An exposed β-strand offers a binder backbone groups that water already satisfies, so pairing with it pays only if the neighbouring side chains also fit. At this site on oligo-1,6-glucosidase from Bacilli, those neighbours mix hydrophobic and charged groups.

Target sequence: MPTDQNQVNVEKELASGKIFDYYQKLIKLRKNEKLISDGHIKMFLKDHPQVFAYERFLDNSDKKVLVFTNFYGKECQAKLPKEYVNKNYQVLISNYEHNSNQFKQEIILKPYEVLAVVI

Starting nanobody: QVQLQESGGGLEQAGDSLRLSCAASGLTSSSPVMGWFRQAPGKEREFVAYIITVLGDTYYTNSVKGRFTISRDNAKNTVYLQMNSLKPEDTAVYYCARLEYININNIYKSKAYWGQGTQVTVSS

Modelled complex:
Amino acid sequence: MPTDQNQVNVEKELASGKIFDYYQKLIKLRKNEKLISDGHIKMFLKDHPQVFAYERFLDNSDKKVLVFTNFYGKECQAKLPKEYVNKNYQVLISNYEHNSNQFKQEIILKPYEVLAVVI
Amino acid sequence: QVQLQESGGGLEQAGDSLRLSCAASGLTSSSPVMGWFRQAPGKEREFVAYIITVLGDTYYTNSVKGRFTISRDNAKNTVYLQMNSLKPEDTAVYYCARLEYININNIYKSKAYWGQGTQVTVSS
């Protein structure tokens, strides 16, 4: 069944230890408003029930890093802010393979997906 | 197109320090992910460290954490591995790598472009 298969996939990913540590860091980031204000971070998708998303600014570049995390074991879809639509991106970090390199109006995030990109 | 040249390897005693360099040339993206891997005799190549050069974010395998430091000099397009408190088990050929991305669950699934390697030997 899809639910059982999703649970097994999550257990394999969590057994690595690296994605669990990553989620712990994101939970601390969400709770640490000082780090958000000091770290050149702009949050978006704040009302989305499954996704934590933010942009990191780079002081000496017009490039930006976007981070998306789906905290739940169910695939979800999120509408992107207009400024990101049609932007080309390069994947930096993920727990899934990615074949696309351009944002559309919406992004689909797999169960527990972590995606960090440069635009 | 990307050419990676490692240097700085050698013979050291346990407890000593050594600094490896990796010079990158050729066409590169403006935001590369760079890393170090190593291969001991009779073993598979293993991950050591990576740096996201535009961000400065780093990650280390557990056996080197606290002893090794990865860094980058953007002006020289060079990545370094500072290896302190060397141990005999650090003996290996060290490879610089450009990673297309970081697979956070399994770094070995990341596609990499490799340098030719530099030998590090640590005696007791």
């Amino acid at each position: 069944m899809p639910t059982d298969q999703n649970q097994v996939n999550v257990e394999k990913e969590l057994a690595s230890g690296k994605i669990f540590d990553y989620y712990q860091k994101l939970i601390k980031l969400r709770k640490n408003e000082k780090l958000i204000s000091d770290g050149h971070i702009k949050m978006f998708l704040k009302d989305h029930p499954q996704v934590f998303a933010y942009e990191r600014f780079l002081d000496n570049s017009d490039k930006k890093v976007l981070v998306f995390t789906n905290f739940y074991g169910k695939e979800c879809q999120a509408k992107l802010p207009k400024e990101y639509v049609n932007k080309n991106y390069q994947v930096l970090i993920s727990n899934y393979e990615h074949n696309s390199n351009q944002f559309k109006q919406e992004i689909i995030l797999k169960p527990y997906e972590v995606l960090a990109v440069v635009i | 197109q990307v050419q990676l040249q490692e240097s700085g390897g050698g013979l050291e005693q346990a407890g000593d320090s050594l600094r490896l360099s990796c010079a990158a040339s050729g066409l590169t993206s403006s935001s590369p992910v760079m890393g170090w891997f190593r291969q001991a005799p009779g073993k598979e190549r293993e991950f050591v460290a990576y740096i996201i050069t535009v961000l400065g974010d780093t990650y280390y395998t557990n056996s080197v954490k606290g002893r090794f430091t990865i860094s980058r000099d953007n002006a020289k397009n060079t990545v370094y591995l500072q290896m302190n408190s060397l141990k005999p088990e650090d003996t290996a050929v060290y490879y610089c790598a450009r990673l297309e991305y970081i697979n956070i669950n399994n770094i070995y699934k990341s596609k990499a472009y490799w340098g030719q390697g530099t030998q590090v030997t640590v005696s007791s």

All structures and binding outcomes here were predicted by computer, not measured. Numbering is sequential along each chain, without an antibody scheme.

In the starting model, the binder's CDR3 loop paired its backbone with target Leu92 and Ser94, while CDR2 reached target Arg56 and Val65. Each variant was built on the baseline, the best design so far, and its substitutions were kept only if it did better.

## Variant 1: Arginine and threonine

Y59R in CDR2 and I102T in CDR3 were predicted to impair binding severely. Binder Tyr59 had rested against target Lys18, where arginine could bring charge repulsion. Binder Ile102 had covered target Ile93, a nonpolar surface probably less suited to threonine. No reliable complex emerged to test either explanation.

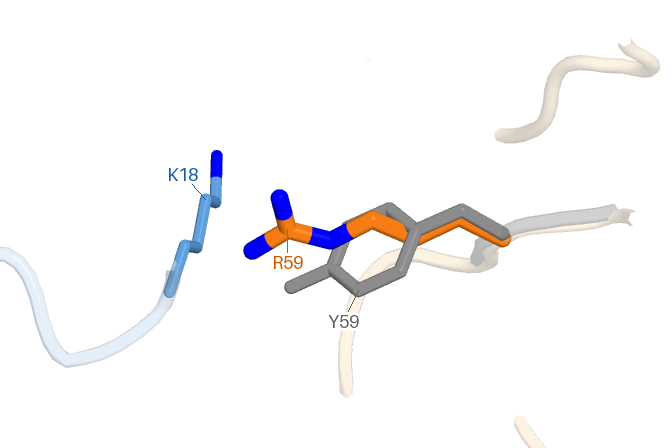
Y59R overlaid on the earlier pose near target Lys18, with the old side chain gray, the new one orange and the target blue. Each close-up shows one of several predicted models, with close polar atoms joined by dashes; only those that persist from model to model count as bonds in the text.

## Variant 2: Across the CDRs

Together, V33Y, L55V, Y59E and R98Y greatly impaired predicted binding, leaving the nanobody's placement uncertain. Binder Leu55 had touched target Arg56 and Val65, which the shorter valine might not reach. Tyrosine could also have crowded target Leu92, which binder Val33 had only grazed.

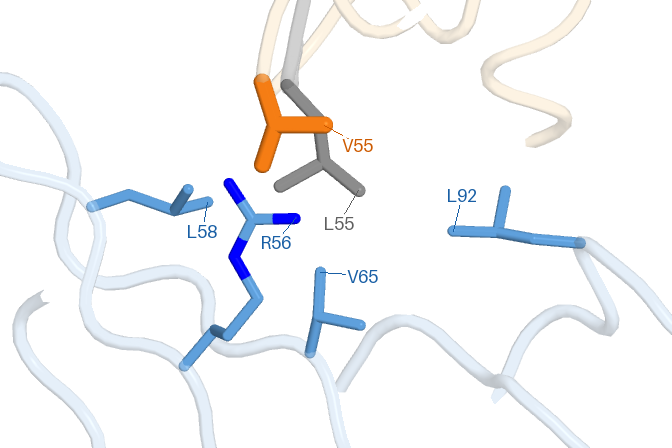
L55V overlaid on the earlier pose, with target Arg56, Leu58 and Val65.

## Variant 3: Tryptophan at the strand

S30E in CDR1 with I102W was predicted to impair binding sharply, and no dependable pose remained. Binder Ser30 had made no lasting contact, but Ile102 had formed backbone hydrogen bonds with target Leu92 and Ser94. A bulky indole may have held those backbones apart.

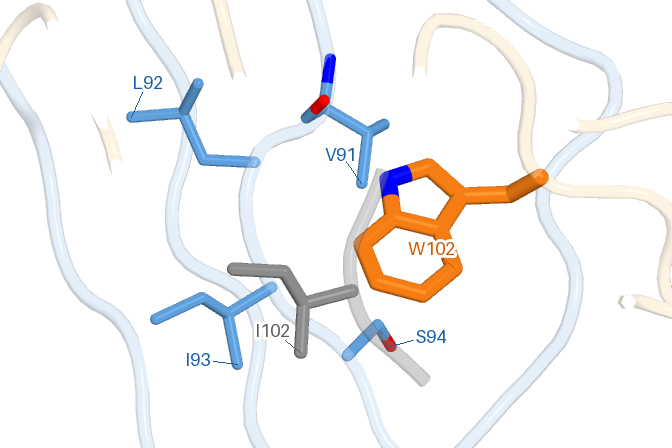
I102W overlaid on the earlier pose beside target Val91 through Ser94.

## Variant 4: Moving a tyrosine

The CDR3 pair Y101Q and N105Y was predicted to impair binding. Glutamine removed a ring that had lain on target Val91 and Leu92, while the new tyrosine added bulk where binder Asn105 had skimmed target Ile19 and Asn95. The resulting contacts were too uncertain to interpret.

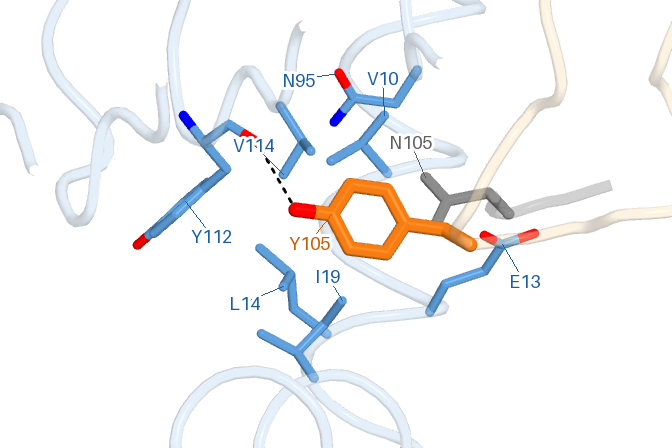
N105Y with target Glu13, Ile19, Asn95 and Val114.

## Variant 5: A CDR1 pair

S30D and P32Y were predicted to improve binding, and both entered the baseline. Neither original residue had engaged the target steadily. Now the backbone of binder Asp30 hydrogen-bonded to target Gln90, and binder Tyr32 lay against target Gln90, Leu92 and Val118. The broad ring plausibly buried surface beyond proline's reach, though neither substitution was tested alone.

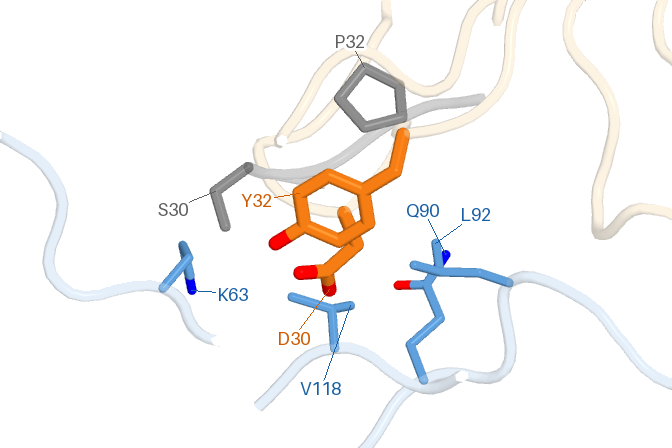
P32Y and S30D with target Lys63, Gln90, Leu92 and Val118.

## Variant 6: Polar replacements

Combining D30E, Y32S, Y50N and V54T strongly impaired modelled binding, with no trustworthy docking. Serine lacked the ring with which binder Tyr32 had covered target Leu92 and Val118. In CDR2, threonine added polarity where Val54 had met target Lys63, while binder Tyr50 had no steady contact to lose.

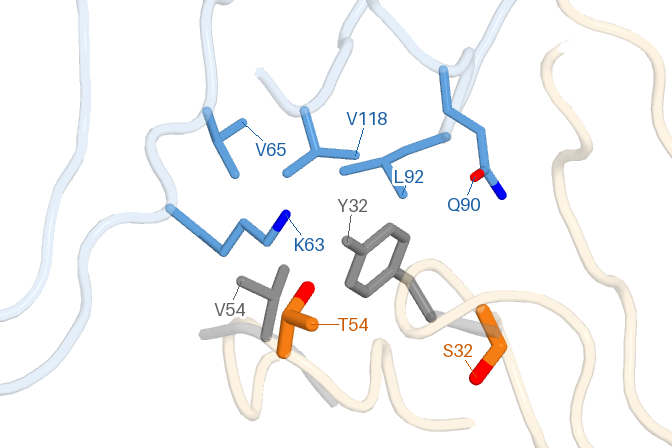
V54T and Y32S overlaid on the earlier pose, with target Lys63, Leu92 and Val118.

## Variant 7: Aromatics in CDR3

N103F and I107W were predicted to impair binding heavily. Binder Asn103 had only brushed target Ser94, as binder Ile107 had target Lys18. The variant could not be placed reliably, perhaps because large rings disturbed the loop. Light contact need not mean spare room.

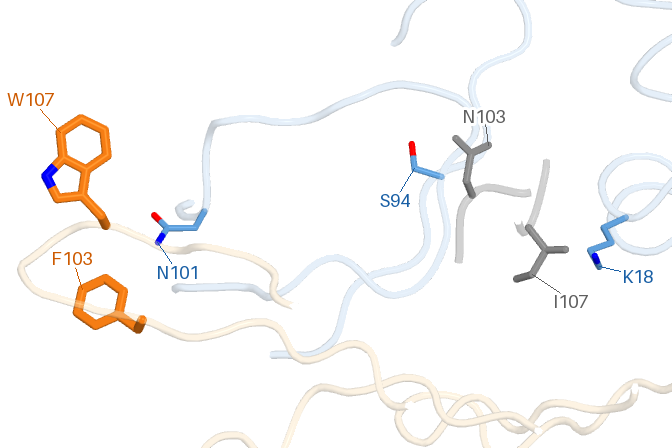
I107W and N103F overlaid on the earlier pose near target Lys18, Ser94 and Asn101.

## Variant 8: Positions 104 and 108

I104Y and Y108N in CDR3 improved predicted binding and were carried forward. Binder Tyr104 kept the backbone bond to target Ser94 and reached target Val114, giving up Ile19 and Tyr22. Binder position 108 had no steady contact before or after. The pose shifted, bringing binder Ile52 onto target Leu92 and binder Val54 onto target Val118, so the benefit may have been indirect.

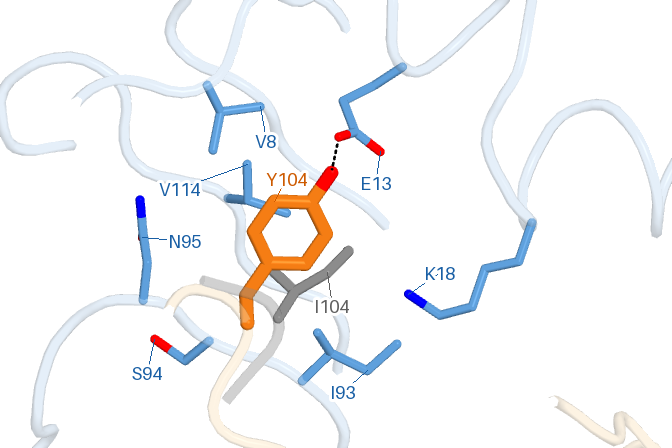
I104Y, with the old binder overlaid on the new pose, near target Ile93, Asn95 and Val114.

## Variant 9: Two isoleucines

Predicted binding was badly impaired by I52K in CDR2 with I102L, and no convincing complex formed. Lysine put a charge where binder Ile52 had touched hydrophobic target Leu92. Leucine removed the β-branching of binder Ile102, a feature that generally favors strand geometry.

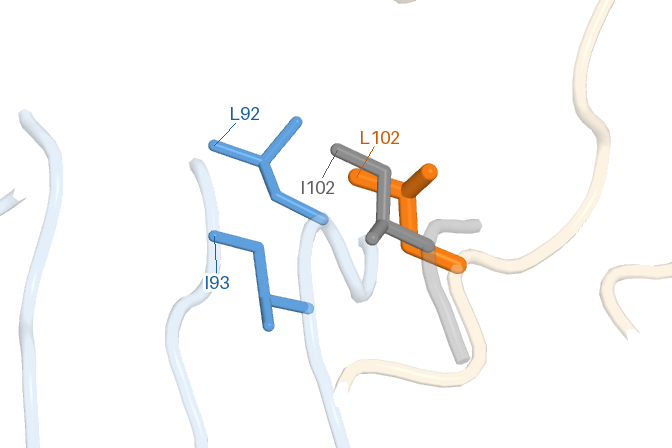
I102L overlaid on the earlier pose beside target Leu92 and Ile93.

## Variant 10: Leucine and asparagine

V54L with Y101N was predicted to impair binding greatly. In a shifted pose, binder Leu54 traded target Val118 for Leu58. Binder Asn101 still met target Val91 and Leu92 but lost Ser94, suggesting that a small amide covered the strand less well than a ring.

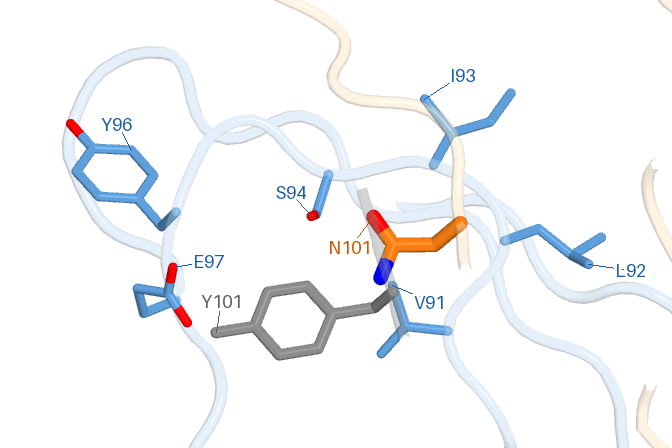
Y101N with target Val91, Leu92 and Ser94.

## Variant 11: Two CDR3 tyrosines

Y101N, this time with Y104I, was predicted to impair binding severely. Binder Asn101 again lost target Ser94, while binder Ile104 kept its backbone bond and exchanged target Ile93 for Ile19. The pose moved, and a new salt bridge from binder Lys65 to target Asp21 did not make up the loss. The shared Y101N was the likelier culprit.

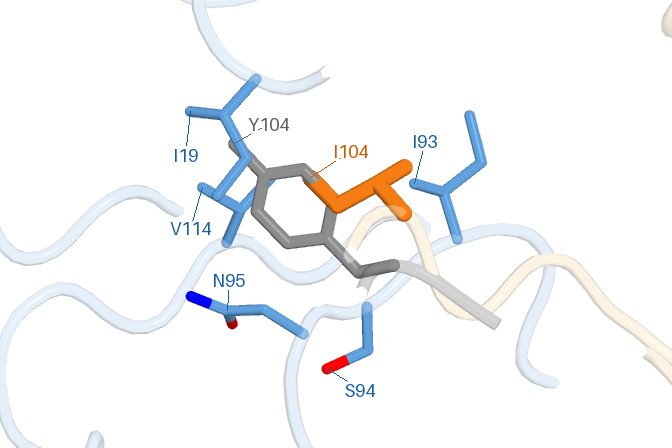
Y104I, with the old binder overlaid on the new pose, near target Ile19, Ser94 and Val114.

## Variant 12: Charged side chains

D30E and L55R sharply impaired computed binding, leaving the pose unresolved. Binder Leu55 had nestled among target Arg56, Leu58 and Val65, where arginine would probably face both a like charge and nonpolar neighbours. Glutamate may also have disturbed the fit of binder position 30 against target Gln90.

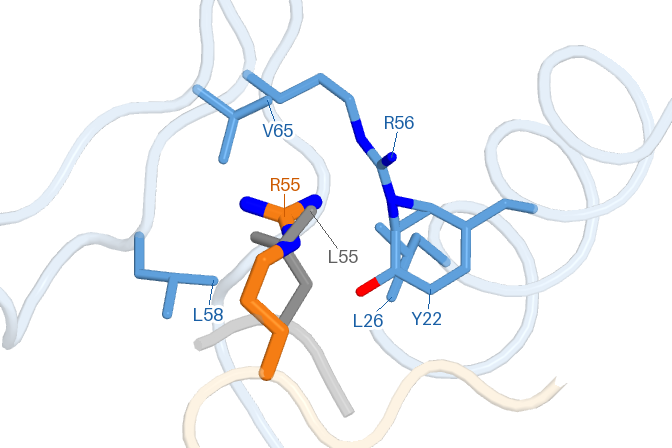
L55R overlaid on the earlier pose among target Arg56, Leu58 and Val65.

## Variant 13: Positions 52 and 98

I52V with R98Y, at the base of CDR3, was predicted to impair binding strongly. Valine shortened a side chain that had touched target Leu92, and binder Arg98 had only grazed target Gln90. Without a credible new pose, these modest contacts did not explain so large a loss.

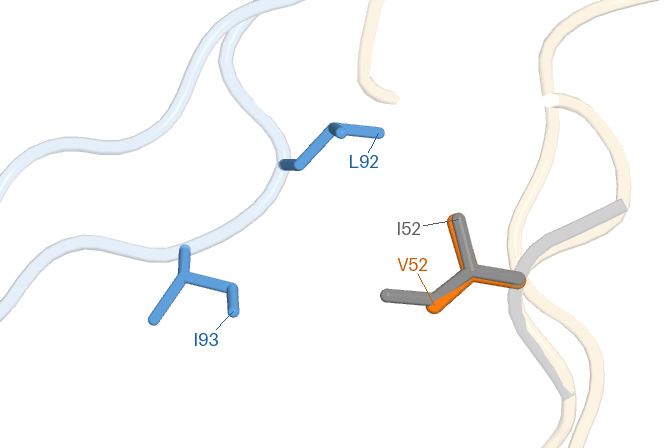
I52V overlaid on the earlier pose near target Leu92 and Ile93.

## Variant 14: Close chemical relatives

L55I and Y101F were predicted to impair binding greatly, and the nanobody found no clear seat. One moved a branch point beside target Arg56, Leu58 and Val65; the other removed a hydroxyl from the ring on target Val91, Leu92 and Ser94. Keeping hydrophobic character was apparently not enough.

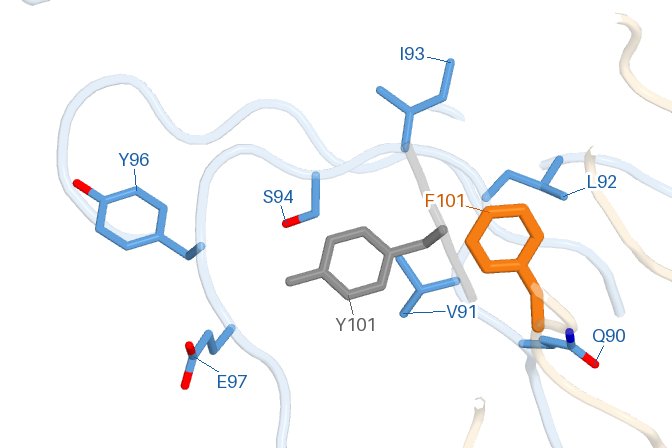
Y101F overlaid on the earlier pose, with target Val91, Leu92, Ser94 and Glu97.

## Variant 15: Aliphatic replacements

V54I, E100L, I102V and Y104I together improved predicted binding and became the baseline. Binder Val102, β-branched like isoleucine, preserved the strand pairing and the contact with target Ile93. As the pose shifted, binder Ile104 regained target Ile19, binder Ile54 traded target Val118 for Leu58, and binder Asn105 hydrogen-bonded to the backbone of target Asn95. Binder Leu100, like the glutamate before it, only skimmed target Gln90 and Val91. No single substitution could be credited.

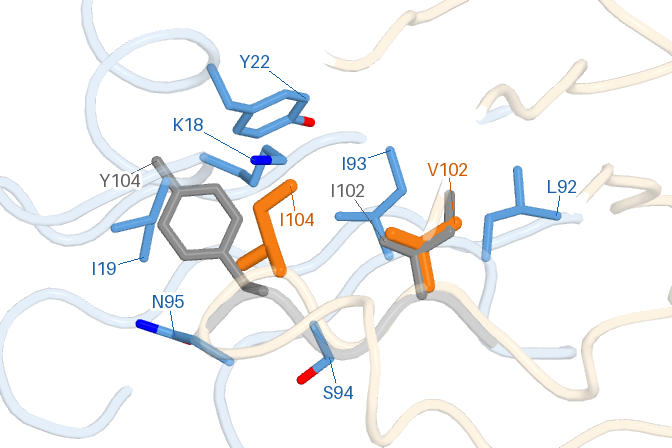
Y104I and I102V, with the old binder overlaid on the new pose, near target Ile19 and Leu92 through Asn95.

## Variant 16: Adjacent strand residues

Y101L and V102N were predicted to impair binding heavily, with no reliable geometry remaining. Leucine removed the flat ring along target Val91, Leu92 and Ser94. Asparagine, polar and a poor strand former, probably suited target Ile93 less than valine had.

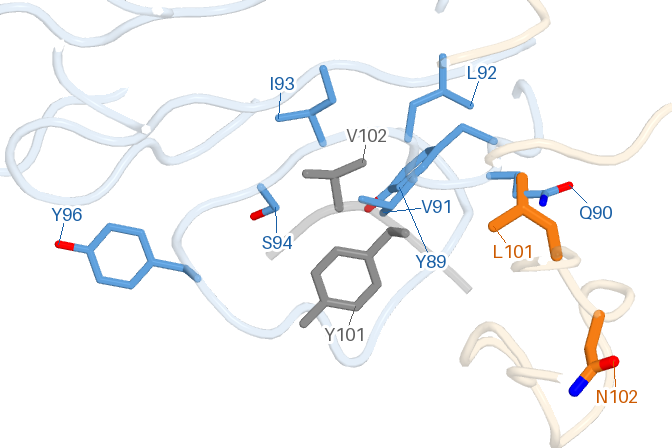
Y101L and V102N overlaid on the earlier pose beside target Val91 through Ser94.

## Variant 17: Aspartate and tyrosine

L55D with R98Y severely impaired modelled binding. Despite its opposite charge, binder Asp55 only brushed target Arg56, and it lost target Val65, suggesting that this spot favored nonpolar contact. Binder Tyr98 made no steady contact, and binder Tyr32 came away from target Gln90 and Leu92.

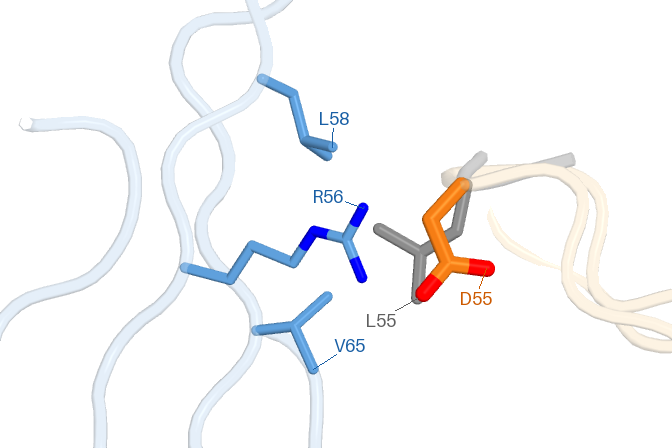
L55D with target Arg56, Leu58 and Val65.

## Variant 18: CDR2 and CDR3 together

I52L, D57I, L100S and I107V were predicted to impair binding. Binder position 57 lost its salt bridge with target Arg56 and, in a shifted pose, met target Glu11 and Lys12. Binder Leu52 gained a hold on target Leu92 and Ile93, but binder Val107 lost target Lys18, and binder Ser100 stayed peripheral. The new contacts apparently could not replace the old ones.

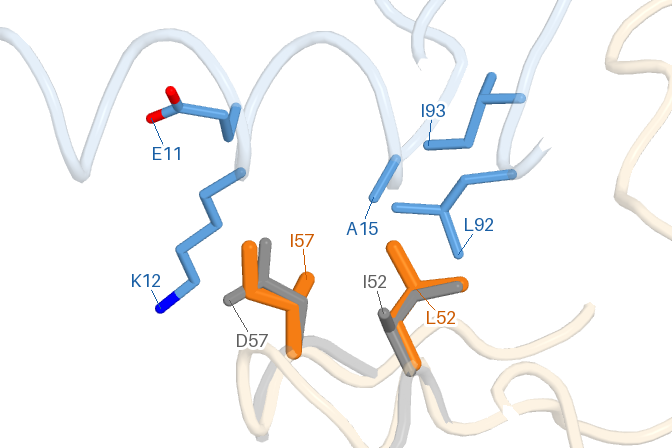
D57I and I52L, with the old binder overlaid on the new pose, near target Glu11, Lys12, Leu92 and Ile93.

## What this target wants

Variant 15 was the best design, differing from the start by S30D, P32Y, V54I, E100L, I102V and Y108N. Its predicted binding was greatly improved over the start, with moderate confidence in the interface.

Final sequence: QVQLQESGGGLEQAGDSLRLSCAASGLTSDSYVMGWFRQAPGKEREFVAYIITILGDTYYTNSVKGRFTISRDNAKNTVYLQMNSLKPEDTAVYYCARLLYVNINNINKSKAYWGQGTQVTVSS

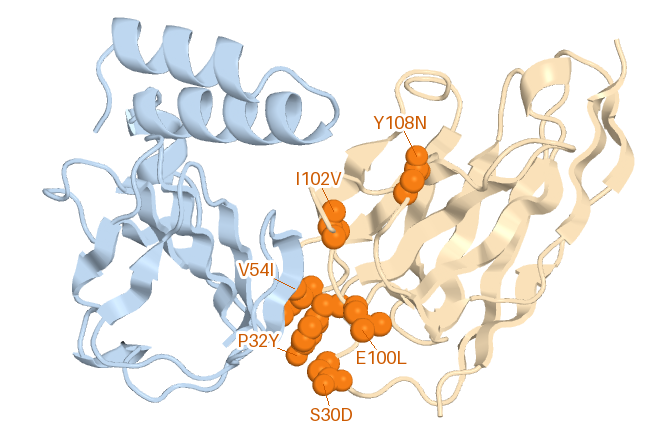
The final complex, with the target pale blue, the binder pale orange and side chains that differ from the start as orange spheres.

The predictions favored a CDR3 backbone paired with target Leu92 and Ser94, supported by binder Tyr101, a β-branched hydrophobic residue at 102, and isoleucine or tyrosine at 104. In CDR1, they favored Asp30 with Tyr32, together covering target Gln90, Leu92 and Val118. In CDR2, they favored valine or isoleucine at 54, Leu55 against target Arg56 and Val65, Asp57 in a salt bridge with that arginine, and Tyr59 beside target Lys18 and Asp21.

The changes to avoid in the binder appeared to be charge at 52, 55 or 59, replacement of Leu55, Arg98 or Tyr101, polar or bulky residues at 102, and large rings at 103 and 107. Because substitutions always came in groups, each of these preferences remains an inference.